Student: What kind of surface does this minibinder cover on its target, a bacterial DUF5615 domain-containing protein?

The target sequence is: MARLFADENFPLPAVEALRRLGHNVLTLHEAGKAQQSIPDNIVLEMASADGRAILTLNRKHFVQLHTKQPSHAGIVVCTFDPDFEGQAHRIHDALTSLHQLTGQLVRVNRLSA

The starting binder, 63 residues long, is: SAYYIYQILYAKYLKDQKASVSAKDFRKLEKKVLSEVPPEYADVAREMFANIIDDAEEEEAAQ

Co-folded model of the target and the binder:
């Protein structure tokens, strides 16, 4: 079980599937911060202060942020995956293989041929 | 929200896709999706597709 903070554009069906798998996922919308144009570094700081790893499709920006601010509660960067259930299971598998997310950058890519 | 755009993209164009969708294909799908969504979703859809296309181009360049 992981504590996650999904940014604004992360697909709700994938969030719901992660919740069914036992993860504690808070969305930016549920935190009351949607549509406020909050900078990614602030979103990362907010999530880390609440002990949550960021879950995001904004891969390049969060990878860059990780190199500049490596002290955080974790970052999970994903590529877009139209298979929301499969994406959730791959995220779950990646998270389950780790004992902790602190300071880690985790990549979860869609399946490709 | 972005959820609505993902549902259209998945349900209509990608549900049974077996092969990896290329950056070129996502550009075509972007035009189709933008023609179908209400105007208030257009900016969100463009931002989503920009990220999707950038990721797909990076995957292709890494091969």
């Amino acid at each position: 079980m992981a504590r996650l903070f999904a940014d604004e554009n992360f697909p709700l069906p994938a969030v719901e599937a992660l919740r069914r798998l036992g993860h504690n996922v808070l969305t930016l919308h549920e935190a009351g911060k949607a549509q406020q144009s909050i900078p990614d570094n602030i979103v990362l700081e907010m999530a880390s202060a609440d002990g949550r790893a960021i879950l995001t499709l904004n891969r390049k920006h969060f990878v860059q942020l990780h190199t500049k601010q490596p002290s955080h509660a974790g970052i999970v960067v994903c590529t877009f995956d139209p298979d929301f259930e499969g994406q959730a299971h791959r995220i779950h598998d990646a998270l389950t293989s780790l004992h902790q997310l602190t300071g880690q950058l985790v990549r979860v890519n869609r399946l490709s041929a | 929200s972005a959820y609505y755009i993902y549902q259209i993209l998945y349900a209509k164009y990608l549900k049974d896709q077996k092969a990896s969708v290329s950056a070129k294909d996502f550009r075509k799908l972007e035009k189709k999706v933008l023609s179908e969504v209400p105007p208030e979703y257009a900016d969100v859809a463009r931002e989503m597709f920009a990220n999707i296309i950038d990721d797909a181009e990076e995957e292709e360049a890494a091969q």

Tutor: The surface is mostly loops, with some helix and a little strand, and it mixes hydrophobic, polar and charged residues. Every structure and outcome we discuss is computed, not measured. The starting binder has no reliable placement on the target, and it serves as our working design until a variant improves on it.

Student: The first round changes binder alanine 2 to arginine in helix 1 and serine 20 to asparagine in a loop. What happens?

Tutor: The predicted effect is neutral. The binder's placement is uncertain both before and after, so there are no trustworthy contacts to compare. Neither mutation is kept.

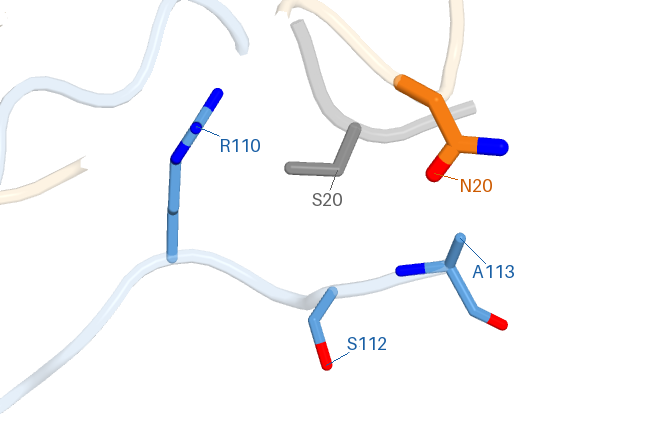
Binder serine 20 to asparagine near target Arg110, Ser112 and Ala113, with the old side chain gray, the new one orange and target residues blue. Dashes in these pictures mark polar contacts in a single prediction; the discussion ignores those that don't recur across predictions.

Student: What about aspartate 55 to glutamine, in the binder's helix 3?

Tutor: It is predicted to be harmless, but no help. A longer, neutral amide replaces a negative charge, yet the binder still lacks a settled position. The working design stays the same.

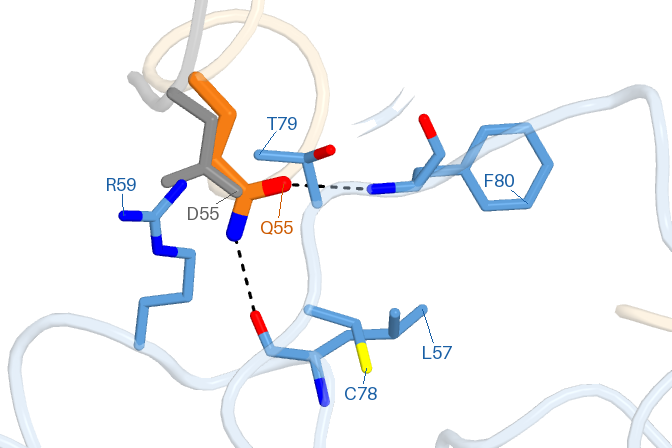
Binder aspartate 55 to glutamine, with target Leu57, Arg59, Cys78, Thr79 and Phe80.

Student: And binder alanine 2 to glycine, together with isoleucine 52 to glutamate in helix 3?

Tutor: Predicted binding is weaker, so both are dropped. Neither version has dependable contacts to explain this. Glycine tends to loosen helices, and glutamate puts a charge where a hydrophobic side chain was, so either could be responsible.

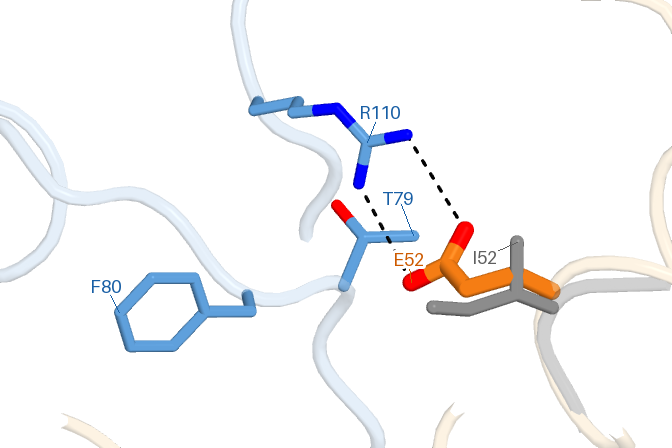
Binder isoleucine 52 to glutamate near target Thr79, Phe80 and Arg110, with the old binder superimposed on the new pose.

Student: How does the binder fare with valine 21 to proline in the loop and methionine 48 to isoleucine in helix 3?

Tutor: Predicted binding is about the same. The model now shows a backbone hydrogen bond between binder Pro21 and target Arg110, while Ile48 has no lasting partner on the target. That contact brings no overall gain, and the pair is set aside.

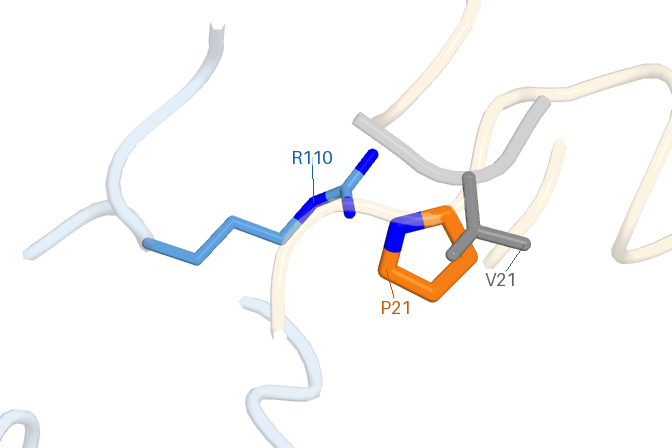
Binder valine 21 to proline, beside target Arg110.

Student: Next come tyrosine 3 to arginine and glutamine 7 to asparagine, both in the binder's helix 1.

Tutor: Together they are predicted to be harmless, without improving anything. Where the placement was uncertain, binder Arg3 now just grazes target Glu8, Thr27 and His29, and Asn7 makes no consistent contact. The starting sequence remains the working design.

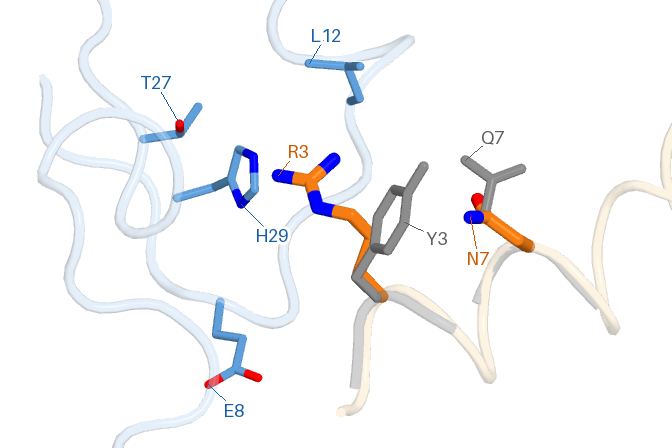
Binder tyrosine 3 to arginine and glutamine 7 to asparagine near target Glu8, Leu12, Thr27 and His29, with the old binder superimposed on the new pose.

Student: What about binder tyrosine 3 to glutamine, with aspartate 54 to glutamate in helix 3?

Tutor: The predicted effect is positive, and this becomes the working design. Both positions gain defined contacts. Binder Gln3 hydrogen-bonds to the backbone of target Glu8, Phe10 and Leu12 and rests against Leu12, while binder Glu54 forms a salt bridge with target Lys60. An amide can both donate and accept hydrogen bonds, which suits exposed backbone, and glutamate reaches farther than aspartate. Either mutation, or both, may account for the gain.

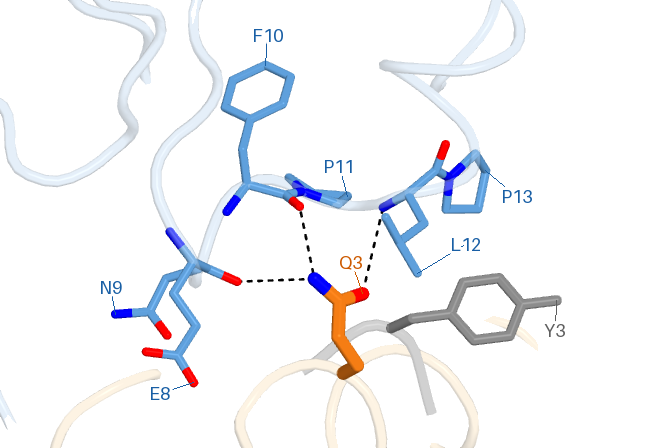
Binder tyrosine 3 to glutamine, with target Glu8, Asn9, Phe10, Pro11, Leu12 and Pro13.

Student: On that background, what follows from binder valine 21 to isoleucine and asparagine 51 to glutamine?

Tutor: Predicted binding is stronger, and both are carried forward. In the loop, Ile21 keeps the backbone hydrogen bond that valine makes with target Arg110. In helix 3, Gln51 hydrogen-bonds to the backbone of target Leu57, whereas asparagine has no regular partner. The extra reach may help, though this round doesn't separate the two mutations.

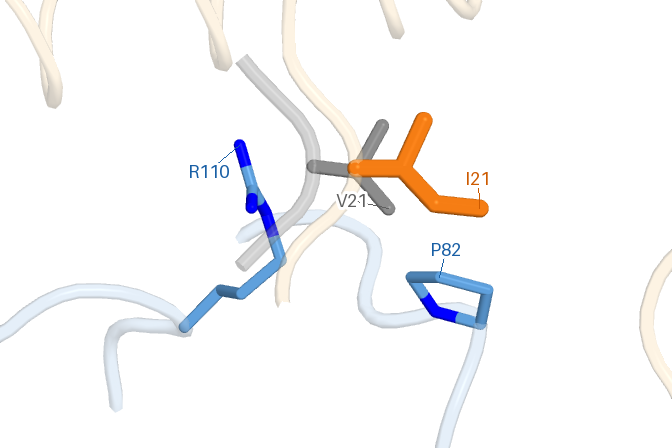
Binder valine 21 to isoleucine, with target Pro82 and Arg110.

Student: Now the binder's loop gets alanine 19 to lysine and isoleucine 21 to proline. What is the result?

Tutor: The pair is predicted to be harmful and is discarded. Position 19 has no persistent target contact either way. Pro21 retains the backbone bond to target Arg110 and adds packing against Pro82, and binder Glu59 comes to rest on target Asn109. These added contacts don't explain the decline.

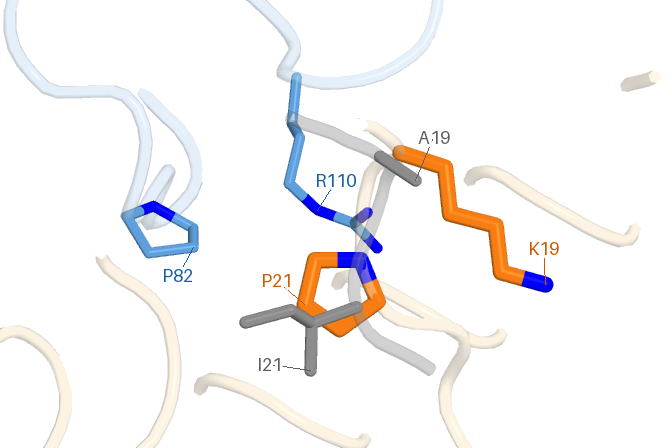
Binder isoleucine 21 to proline and alanine 19 to lysine, with target Pro82 and Arg110.

Student: What if alanine 19 to lysine comes with serine 20 to asparagine instead?

Tutor: Then the predicted effect is neutral, and neither is kept. Binder Lys19 still doesn't engage the target, and Asn20, like serine, only brushes target Arg110 and Leu111. Binder Tyr6 and Glu59 gain packing against target Asn9 and Asn109, respectively, without evident benefit.

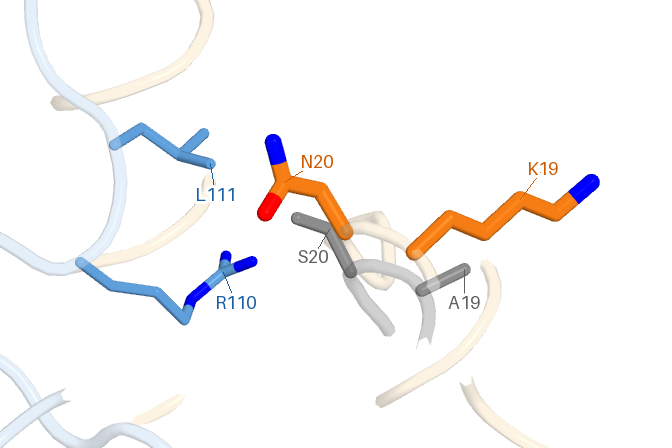
Binder serine 20 to asparagine and alanine 19 to lysine, with target Arg110 and Leu111.

Student: In the same loop, how about lysine 18 to isoleucine with isoleucine 21 to proline?

Tutor: Predicted binding is far stronger, giving a new working design. Binder Pro21 again adds packing against target Pro82 while keeping the backbone bond to Arg110, and neither residue at position 18 holds a target contact. Binder Tyr10 gains packing with target Pro82, and Glu59 with target Asn109, though binder Glu59 and Gln63 lose hydrogen bonds to the backbone of target Leu111 and Ser112.

Proline may stiffen the loop in a useful shape, but it has now appeared in neutral, harmful and helpful pairs. Its value may depend on its neighbors, or Ile18 may contribute indirectly. Neither earns the credit alone.

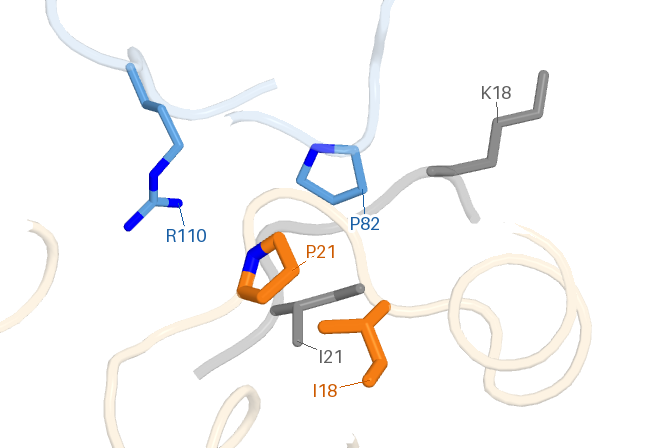
Binder isoleucine 21 to proline and lysine 18 to isoleucine, with target Pro82 and Arg110.

Student: What happens with binder phenylalanine 26 to histidine in helix 2 and glutamate 58 to phenylalanine in helix 3?

Tutor: The predicted effect is strongly negative, so both are rejected. In the working design, Phe26 nestles against target Phe80, Pro82 and Arg110, and Glu58 forms salt bridges with target Arg59 and Lys60. The variant can no longer be placed reliably. A more polar ring at a hydrophobic patch and the loss of an acid beside basic residues are both plausible causes.

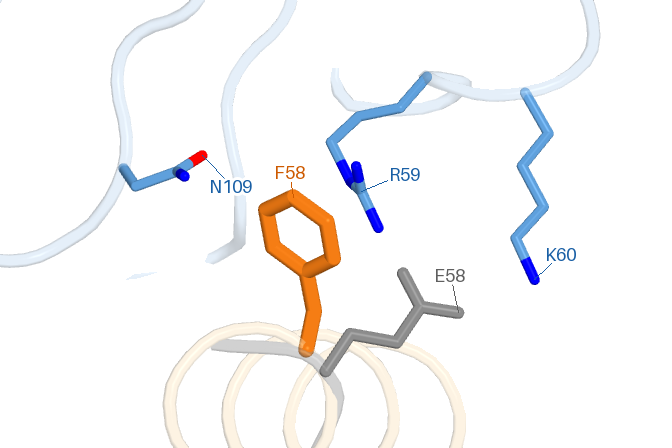
Binder glutamate 58 to phenylalanine near target Arg59, Lys60 and Asn109, with the variant superimposed on the earlier design's pose.

Student: And binder phenylalanine 26 to isoleucine, alone?

Tutor: That is predicted to be harmful, and phenylalanine stays. Ile26 touches target Pro82 but no longer Phe80 or Arg110. Helix 1 rearranges its contacts: binder Tyr6 gains target Phe84, Leu9 gains Pro82, and Tyr10 trades Pro82 for Pro13. Binder Glu54 loses its salt bridge with target Lys60, and Asp55 its packing with Thr79. Hydrophobicity alone seems insufficient here, perhaps because the smaller, branched side chain cannot span the patch.

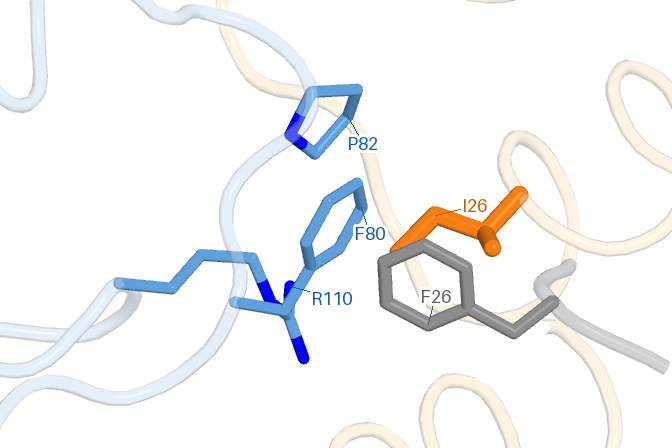
Binder phenylalanine 26 to isoleucine, with target Phe80, Pro82 and Arg110.

Student: What do binder serine 20 to tyrosine and glutamine 51 to histidine do?

Tutor: They make predicted binding far weaker and are not kept. Tyr20 lies against target Pro82 and Arg110, where serine only skims Arg110 and Leu111. His51 meets target Asn58, whereas Gln51 has no stable contact in the current working design. Binder Leu14 also gains packing with target Phe80 and Pro82, and Glu54 with Lys60. However, binder Tyr10, Tyr13 and Pro21 all lose target Pro82. The bulky tyrosine may displace them, though replacing Gln51 could also matter.

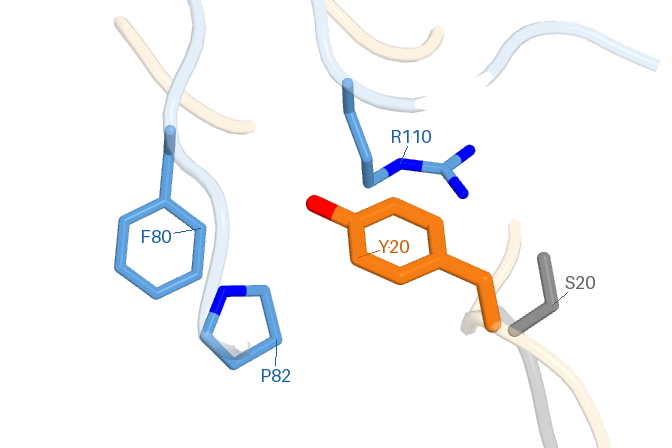
Binder serine 20 to tyrosine near target Phe80, Pro82 and Arg110, with the old binder superimposed on the new pose.

Student: How about binder phenylalanine 26 to tyrosine with glutamate 54 to threonine?

Tutor: This pair is predicted to be very harmful, so the working design stands. Tyr26 keeps target Phe80 but loses Pro82 and Arg110, and the short, neutral Thr54 gives up the salt bridge to target Lys60. Binder Tyr10 also leaves target Pro82, and Glu59 loses its hydrogen bond to the Arg110 backbone. The added hydroxyl may fit poorly, the missing charge may hurt, or both.

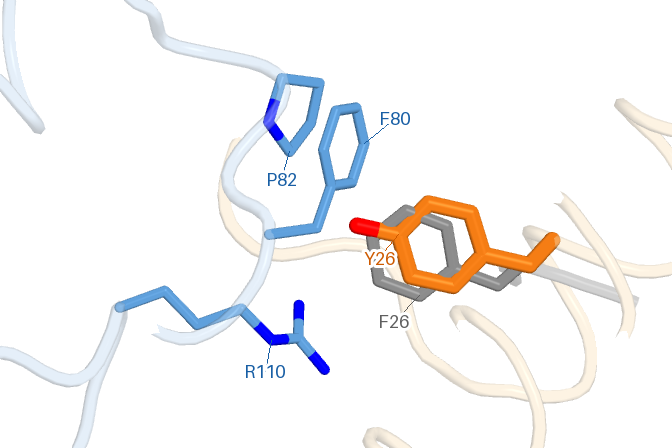
Binder phenylalanine 26 to tyrosine, with target Phe80, Pro82 and Arg110.

Student: What about glutamine 51 to asparagine, which restores the binder's starting residue?

Tutor: Predicted binding is far weaker, so glutamine stays. Neither residue contacts the target consistently here, and binder Glu59 even regains a hydrogen bond to the backbone of target Leu111, so the contacts offer no explanation. Still, this single mutation shows that the position matters in the predictions. Glutamine generally favors helices more than asparagine does and might steady helix 3.

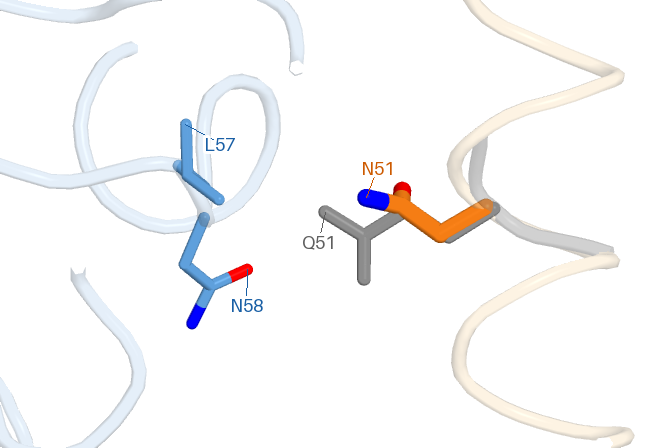
Binder glutamine 51 to asparagine, with target Leu57 and Asn58.

Student: And lysine 12 to histidine, in the binder's helix 1?

Tutor: The mutation is predicted to be helpful and joins the working design. Neither side chain has a sustained contact with the target, so the interface doesn't reveal why. An indirect effect through the binder's charge or shape is possible.

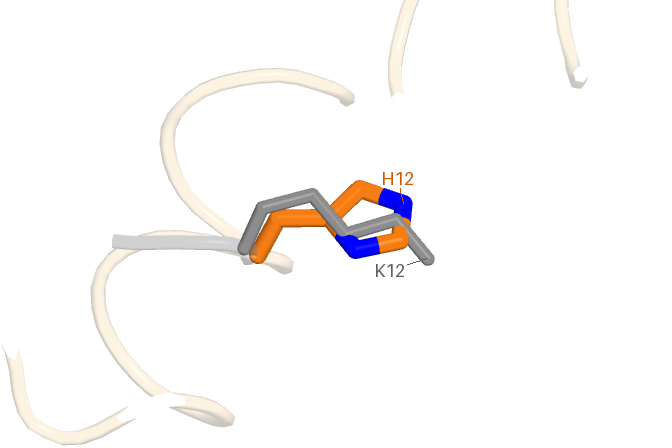
Binder lysine 12 to histidine, with no target residue close enough to be drawn.

Student: Which design comes out best overall?

Tutor: The one that now carries His12. Its modelled interface is confident, and its predicted binding is far stronger than at the start. It differs from the starting binder by Gln3, His12, Ile18, Pro21, Gln51 and Glu54.

Its sequence is: SAQYIYQILYAHYLKDQIASPSAKDFRKLEKKVLSEVPPEYADVAREMFAQIIEDAEEEEAAQ

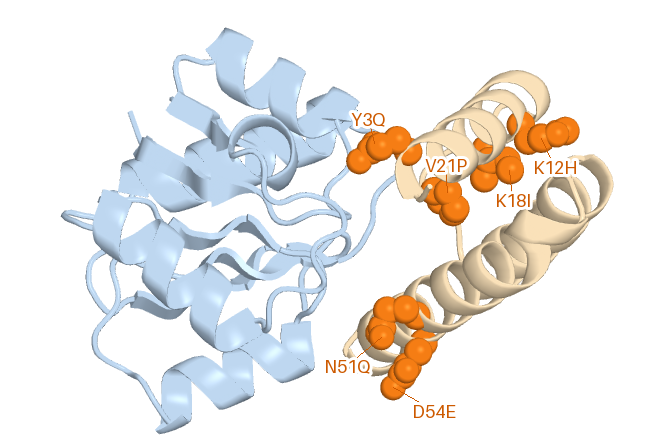
The whole final complex, with the target pale blue, the binder pale orange and the side chains that differ from the start as orange spheres.

Student: So what does this target want from a binder?

Tutor: The predictions favor hydrophobic cover over target Phe80 and Pro82, supplied by binder Tyr6, Leu9, Tyr10, Tyr13, Pro21, Phe26 and Ile52. At position 26, phenylalanine fares best among the variants tried. They also favor an amide at binder position 3, bonding to the backbone of target Phe10 and Leu12, and acids along helix 3: Glu54, Asp55 and Glu58 pair with the target's Arg59 and Lys60 patch, and Glu59 with target Arg110.

Binder Gln51 and His12 are favored despite lacking lasting target contacts, as is Ile18 in combination with Pro21. The predictions argue against isoleucine at 26 and asparagine at 51. Less certainly, because the mutations come in pairs, they also discourage a polar ring at 26, bulk at 20, a charge at 52 and removing the acids at 54 or 58.